A two-helix minibinder against a mycobacterial ATP-binding protein

An arginine stands out from the helical face of this ATP-binding protein from Mycobacterium, a long, charged side chain beside a stretch rich in alanine and leucine. That face is the site for a 71-residue minibinder made of two helices. Every structure and outcome described here is computed, so any effect on binding is a prediction and not a measurement.

The target sequence is: MTAVSHSHTPTTSLRRVGLADPLTAAGLRHDLGYWLQRVVTPPISATRYADILCSVNEALANCAEHAYDKQPVPGAITLQATYDADRHTVRVCVADHGAWRPPVSDGDDLRGRGLALMQALADRCTVERHPEGTMICLDYDTSPD

The starting design is: SLESLLERLEEAARRAIVEFARALAAAEEEEDDDDDDDDDDEIRRDRMQILDILLTLYFIVRVLRYIFRRR

Modelled complex:
């Protein structure tokens, strides 16, 4: 018999996988927005909500551009979010599982502007590169002001 | 031209998002404890939905511009 006492573990998570096309990417962002409004306590401020969605939108756009640029068929995008109520922290990771793409200096400010925007809006931005893909993780402090 | 139209749409969407986010921040600064929560909850939900629509439009325009640049 398991007496379920889960009141001390308020961590929640969201995981979605889809193809790197515009409609699927917009759906992933929509699901994240709905999730944030339902799980963050006290209710997430509109400013943090906008920061998160704007920065994640840039990460999703970068993944979609990467998949179209390197492959005739779009790769997968994984969106993963966790909320730690004890630490007042939201972490959102966007990962691609597409083919390796060599770094090319082409003067494309769009990709550079996207990274700078993510770094400006998130409290922490990390990029992890692995043989099977790239993961961008964004951390946000959601403490009440 | 179509490229010029898409550029203007992206700029307008980005400007609208920034202005709307500033309006949301200003509205939150004005909030206090004595409000009726039913109306405030609906208004907040509507504002969040508007932001979602603006971000979706911005994302679509960005992708369209990327695709046209590849042609």
């Amino acid at each position: 018999m398991t007496a379920v006492s889960h009141s001390h573990t308020p961590t929640t998570s969201l995981r979605r996988v889809g193809l790197a096309d515009p409609l699927t990417a917009a759906g992933l962002r929509h699901d994240l927005g709905y999730w944030l409004q339902r799980v963050v306590t006290p209710p997430i401020s509109a400013t943090r909500y906008a920061d998160i969605l704007c920065s994640v939108n840039e990460a999703l756009a970068n993944c979609a551009e990467h998949a179209y640029d390197k492959q005739p068929v779009p790769g997968a995008i994984t969106l993963q979010a966790t909320y730690d109520a004890d630490r007042h922290t939201v972490r959102v990771c966007v990962a691609d599982h597409g083919a390796w793409r060599p770094p090319v200096s082409d003067g494309d400010d769009l990709r550079g502007r996207g990274l700078a925007l993510m770094q400006a809006l998130a409290d922490r931005c990390t990029v992890e590169r692995h043989p099977e893909g790239t993961m961008i993780c964004l951390d946000y402090d959601t403490s009440p002001d | 031209s179509l490229e010029s139209l898409l550029e203007r749409l992206e700029e307008a969407a980005r400007r609208a998002i920034v202005e709307f986010a500033r309006a949301l921040a200003a509205a939150e600064e004005e909030e206090d404890d004595d409000d009726d929560d039913d109306d405030d909850d609906e208004i907040r939900r509507d504002r969040m939905q508007i932001l979602d629509i603006l971000l979706t439009l911005y994302f679509i325009v960005r992708v369209l511009r990327y695709i046209f640049r590849r042609r």

The arginine is the target's Arg29. In the starting design it forms a salt bridge with the binder's Asp52 and a hydrogen bond with its Thr56. Both belong to the second helix, which also lays Met48, Leu51, Leu55 and Phe59 against the target and pairs Arg62 with the target's Glu58 and Glu65. The first helix touches the target through Glu28. Each round mutates the best design so far and is judged against it.

The first round, Leu24Ile in the first helix, scores far above the starting design. The leucine only grazes the target's Ala46, whereas the isoleucine packs against it. The binder also shifts, bringing its Ala21 onto Ala46 and its Asp52 into a hydrogen bond with the target's Tyr49, while Glu28 gives up a backbone hydrogen bond. Isoleucine branches closer to the backbone, which may suit so small a partner, though the gain probably reflects the whole new seating. Ile24 is carried forward.

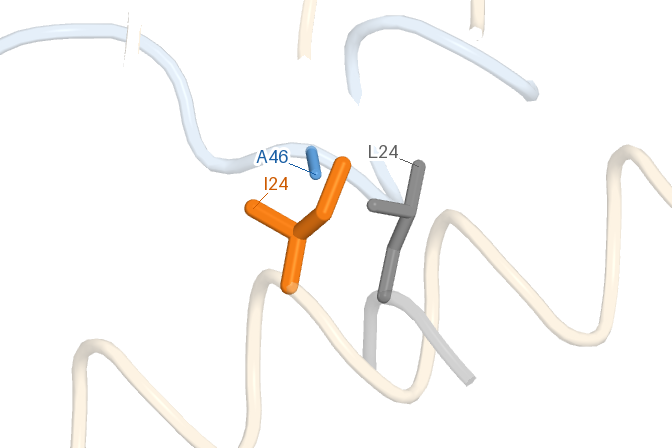
Leu24Ile beside the target's Ala46, with the old side chain in gray, the new one in orange and the target in blue. Throughout, dashed lines are the polar contacts of just the one model drawn; some don't hold up in repeat predictions, and the text doesn't count them.

Tyr66Phe, late in the second helix, scores about level with the best design so far. Both rings pack on the target's Glu65, but only tyrosine can hydrogen bond to its Asp69. That bond seems to add little, perhaps because water serves the carboxylate just as well. Tyr66 stays.

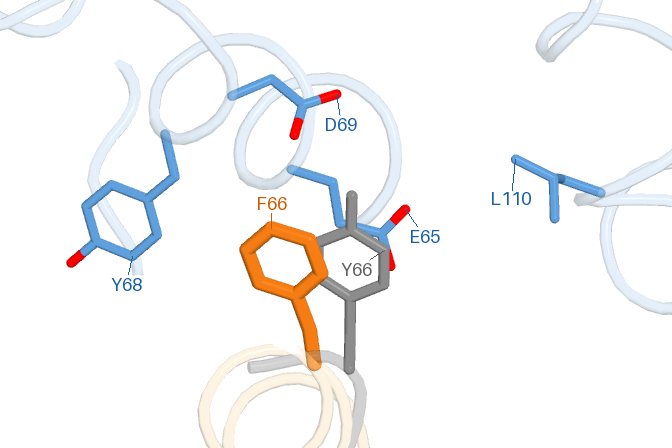
Tyr66Phe with the target's Glu65, Tyr68, Asp69 and Leu110.

With Phe59Ile, the design scores far below the best so far. The phenylalanine, midway along the second helix, spreads over the target's Pro22, Ala25, Ala26, Asn57, Leu60 and Ala61. Isoleucine reaches only Ala25 and Ala61, and the binder moves, losing the contacts of its Asp52 with the target's Tyr49. A patch lined with small residues appears to need a broad side chain to cover it, and being hydrophobic is not enough.

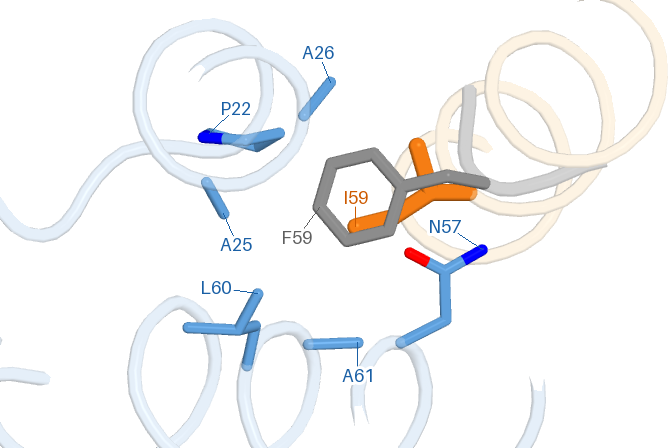
Phe59Ile among the target's Pro22, Ala25, Ala26, Asn57, Leu60 and Ala61.

The next round, Ala21Gly/Arg70Gln, scores far below the best design so far. In the first helix, glycine removes the methyl group that packs on the target's Ala46 and Thr47, and it is generally a poor helix former. At the end of the second helix, glutamine gives up the arginine's salt bridge with the target's Asp69. Either loss could matter, and the pairing leaves their shares unknown.

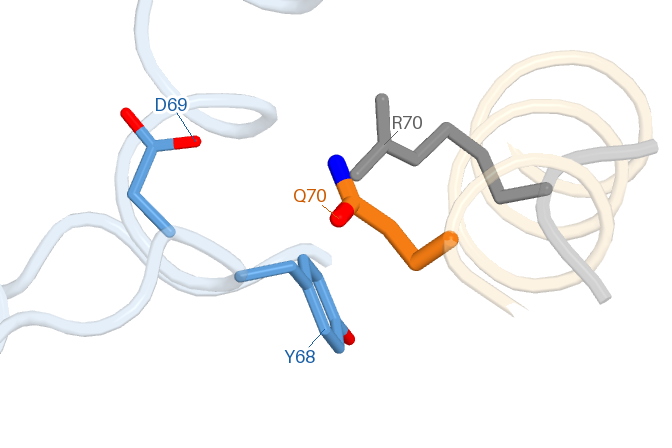
Arg70Gln near the target's Tyr68 and Asp69.

Thr56Pro/Phe59Leu scores far below the best design so far. Proline loses the threonine's hydrogen bond to the target's Arg29 and, having no backbone NH, is likely to disturb the second helix. Leucine keeps more of the phenylalanine's contacts than isoleucine does, but still misses the target's Pro22 and Leu60. The result is consistent with a need for a large ring at position 59, although the proline alone might account for it.

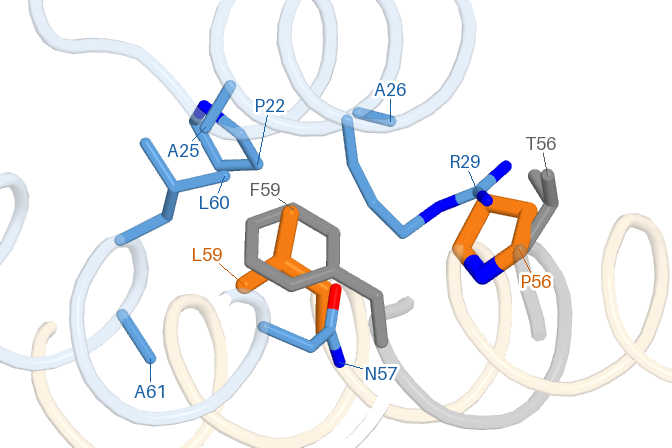
Thr56Pro/Phe59Leu with the target's Pro22, Ala25, Ala26, Arg29, Asn57, Leu60 and Ala61.

Ala25Lys, in the first helix, yields a design that scores below the best so far. The alanine hardly meets the target, while the lysine packs on its Thr47. The pose changes, however: the binder's Glu28 gains hydrogen bonds, but its Ile17 leaves the target's Cys54 and its Ala21 leaves Ala46. The new contacts seem not to repay the packing lost elsewhere.

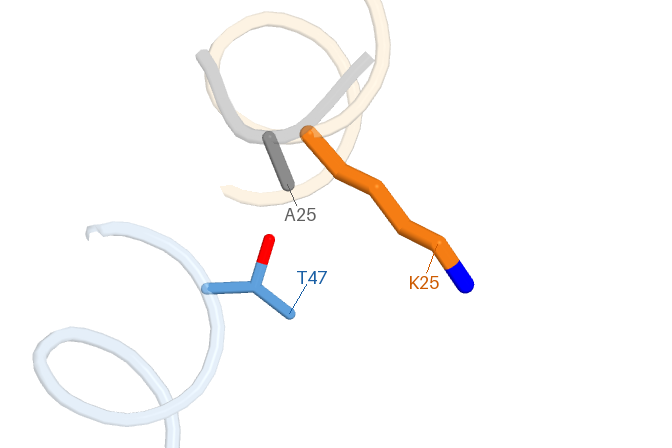
Ala25Lys beside the target's Thr47, with the old binder laid onto the new pose.

Leu64Ala scores much the same as the best design so far. Neither side chain at this position in the second helix keeps in touch with the target, which probably explains the indifference. The leucine is retained.

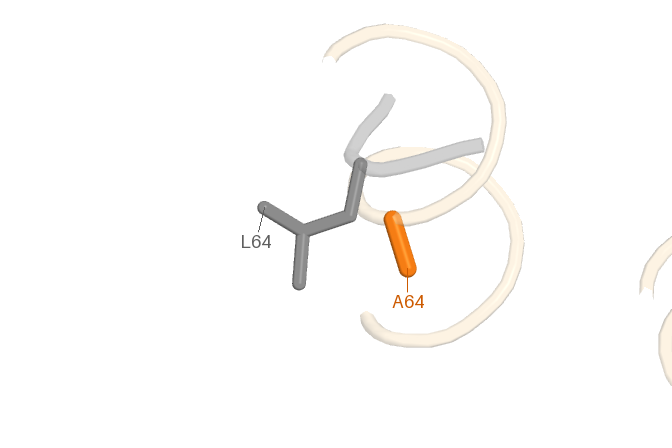
Leu64Ala, with no target residue near enough to be drawn.

In the next round, Tyr58Ile/Arg70Lys scores far below the best design so far. The tyrosine, in the second helix, donates a hydrogen bond to the target's Glu58, and isoleucine can only brush that residue and Asn57. Lysine preserves the salt bridge with the target's Asp69. The binder shifts as well, loosening the packing of its first helix. Loss of the tyrosine is the likelier cause, but neither mutation is tested alone.

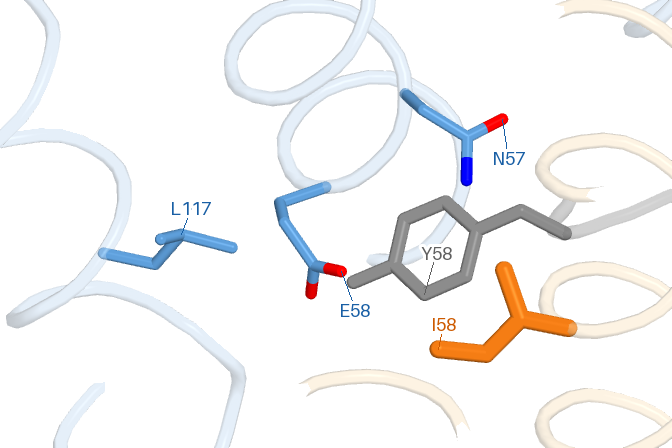
Tyr58Ile with the target's Asn57, Glu58 and Leu117.

Leu51Ala/Thr56Val scores far below the best design so far. Before the change, the binder's Leu51 packs on the target's Tyr49 and its Thr56 hydrogen bonds to Arg29. Afterward the complex has no reliable predicted arrangement, so new contacts cannot be described. Alanine shortens a hydrophobic side chain and valine replaces a hydroxyl with a methyl group, and either or both may unseat the second helix.

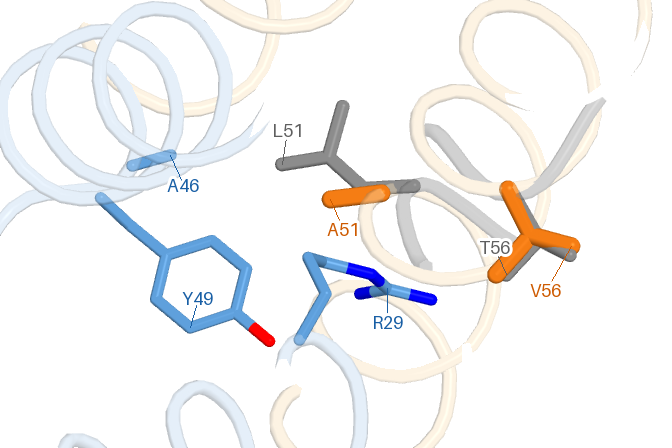
Leu51Ala/Thr56Val laid onto the earlier pose, with the target's Arg29, Ala46 and Tyr49.

Reversing a charge with Asp52Arg gives a design that scores far below the best so far. The aspartate forms the salt bridge with the target's Arg29, and both packs on and hydrogen bonds to its Tyr49. With arginine, the position of the binder becomes uncertain. A reasonable inference is that a positive charge facing Arg29 turns a central attraction into repulsion.

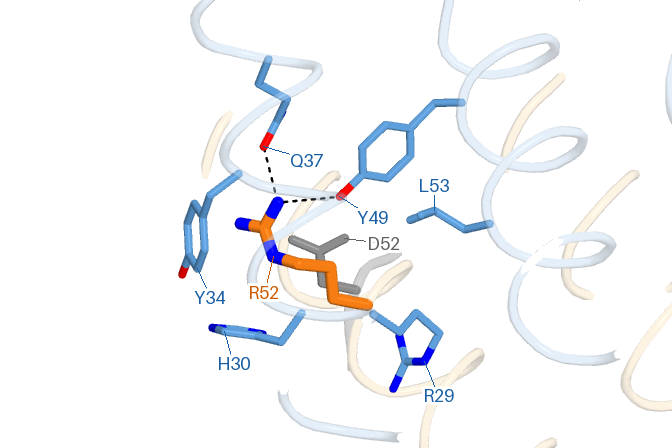
Asp52Arg with the target's Arg29, His30, Tyr34, Gln37, Tyr49 and Leu53.

Thr56Gln scores on a par with the best design so far. Glutamine hydrogen bonds to the target's Arg29 just as threonine does. The position therefore seems to accept different shapes that offer an oxygen to the arginine. Proline and valine offer none, though each is tried only alongside another mutation. Thr56 remains.

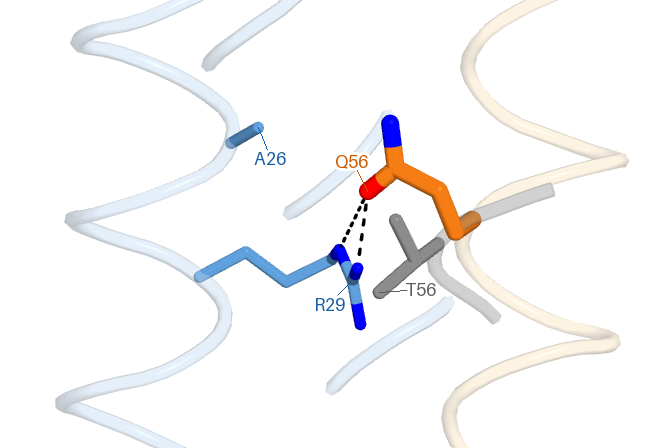
Thr56Gln beside the target's Ala26 and Arg29.

The Arg62Phe design scores below the best so far. The arginine, in the second helix, packs on the target's Glu58 and Ala61 and forms salt bridges with Glu58 and Glu65. Phenylalanine keeps only the packing on Ala61. This acidic stretch evidently prefers a positive charge to an uncharged ring.

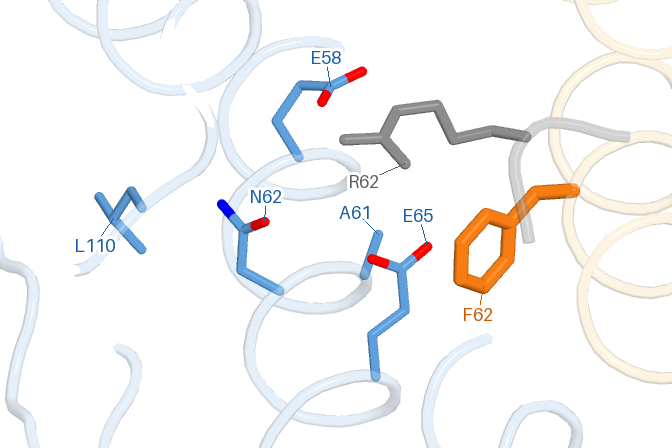
Arg62Phe with the target's Glu58, Ala61, Asn62, Glu65 and Leu110.

Leu55Phe scores far below the best design so far. The leucine, in the middle of the second helix, packs on the target's Leu53 and Cys54, and the ring reaches these as well as Arg29 and Ala50. Yet the binder's Ala21, Asp52 and Arg62 all lose packing. The extra bulk may prop the binder away from the surface, so that one residue touches more while the whole fits less well.

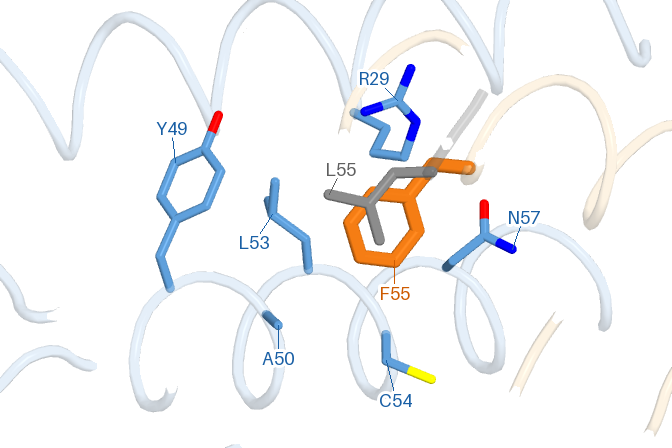
Leu55Phe among the target's Arg29, Tyr49, Ala50, Leu53, Cys54 and Asn57.

Ile67Val scores neither clearly above nor below the best design so far. The isoleucine, near the end of the second helix, packs on the target's Tyr68, and the shorter valine makes no lasting contact. This peripheral touch appears dispensable, and the mutation is not kept.

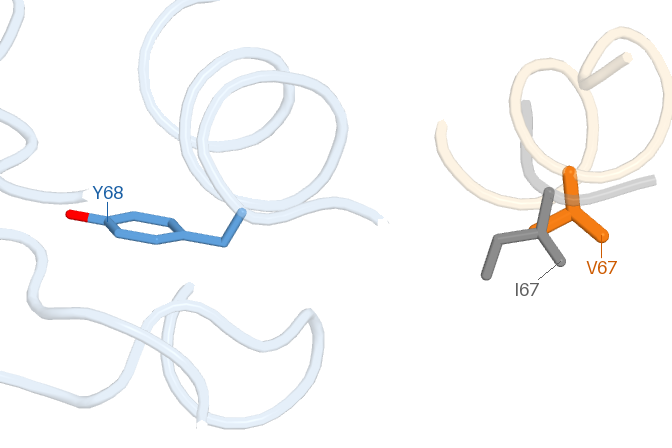
Ile67Val near the target's Tyr68.

Ala21Arg scores above the best design so far. The alanine rests on the target's Ala46 and Thr47. In a shifted pose, the arginine lies along Ala50, Cys54 and Leu121 and forms a salt bridge with Asp51, while the binder's Glu28 gains hydrogen bonds to the backbone of Ala46 and Thr47. Arginine probably suits this spot because its hydrocarbon stem covers nonpolar surface while its tip finds an opposite charge. Arg21 joins Ile24 in the design.

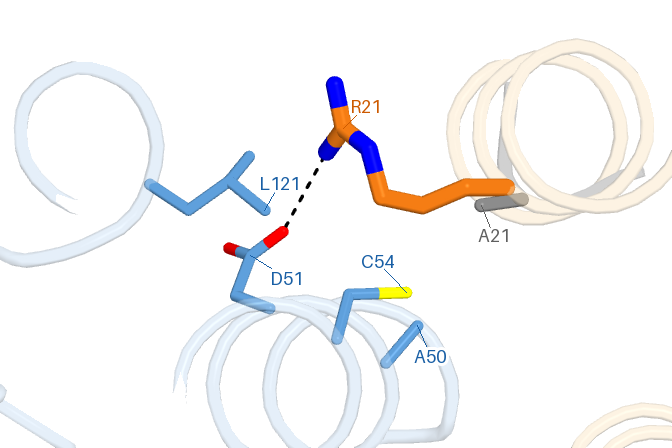
Ala21Arg with the target's Ala50, Asp51, Cys54 and Leu121, the old binder laid onto the new pose.

Val18Leu/Asp38Glu scores above the best design so far, which now includes Arg21. The valine, in the first helix, has no steady partner, but the longer leucine packs on the target's Cys54 and Leu117. Position 38 stays clear of the target with either acid. Farther off, the binder's Tyr66 and Arg69 settle onto the target's Tyr68. The leucine is the more plausible source of the gain, though the glutamate could help by favoring a helix, and the two are not separated. Both are carried forward.

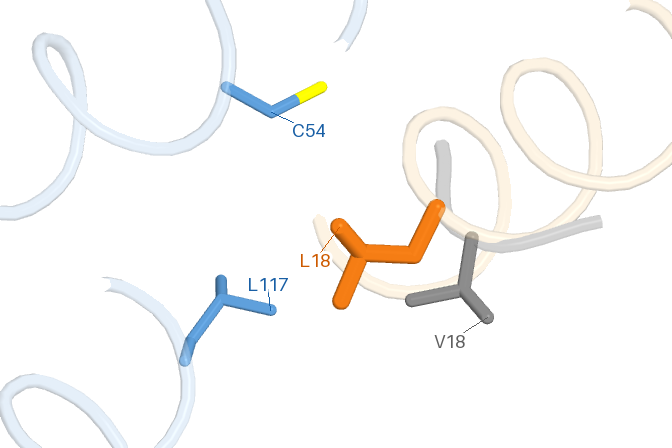
Val18Leu beside the target's Cys54 and Leu117.

The best design overall carries Val18Leu/Ala21Arg/Leu24Ile/Asp38Glu. It scores far above the starting design, and its interface is predicted with confidence.

Its sequence is: SLESLLERLEEAARRAILEFRRAIAAAEEEEDDDDDDEDDDEIRRDRMQILDILLTLYFIVRVLRYIFRRR

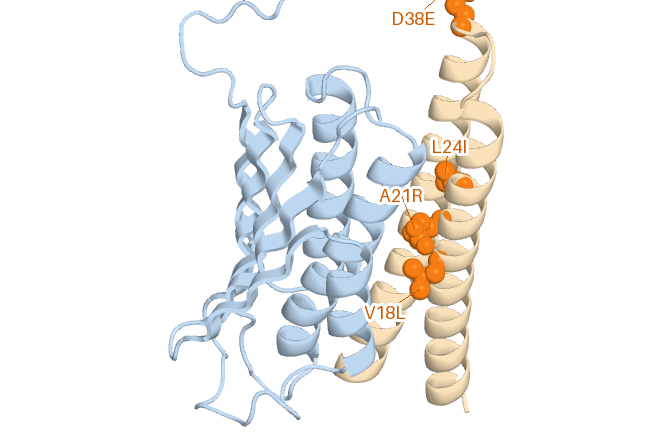
The whole final complex, with the target in pale blue, the binder in pale orange and the side chains that differ from the start as orange spheres.

On this target, the predictions favor a second helix anchored around Arg29. The binder needs an acid at position 52 to pair with that arginine, and threonine or glutamine serves at 56 to hydrogen bond to it. Leucine is preferred at 55, a broad phenylalanine at 59 over the target's Ala25 and Ala26, and arginine at 62 near its Glu65. Leu51 and Tyr58 are also worth keeping, although the evidence for them comes from paired mutations.

The predictions also favor a first helix that reaches the target, with isoleucine at 24 against Ala46, arginine at 21 paired with Asp51, and probably leucine at 18 on Cys54 and Leu117. Positions 64, 66 and 67 tolerate the modest changes tried. The changes to avoid are a positive charge at 52, a ring at 55 or 62, a smaller side chain at 59 and lysine at 25. Glycine at 21 and proline or valine at 56 are also suspect, though none is tested alone.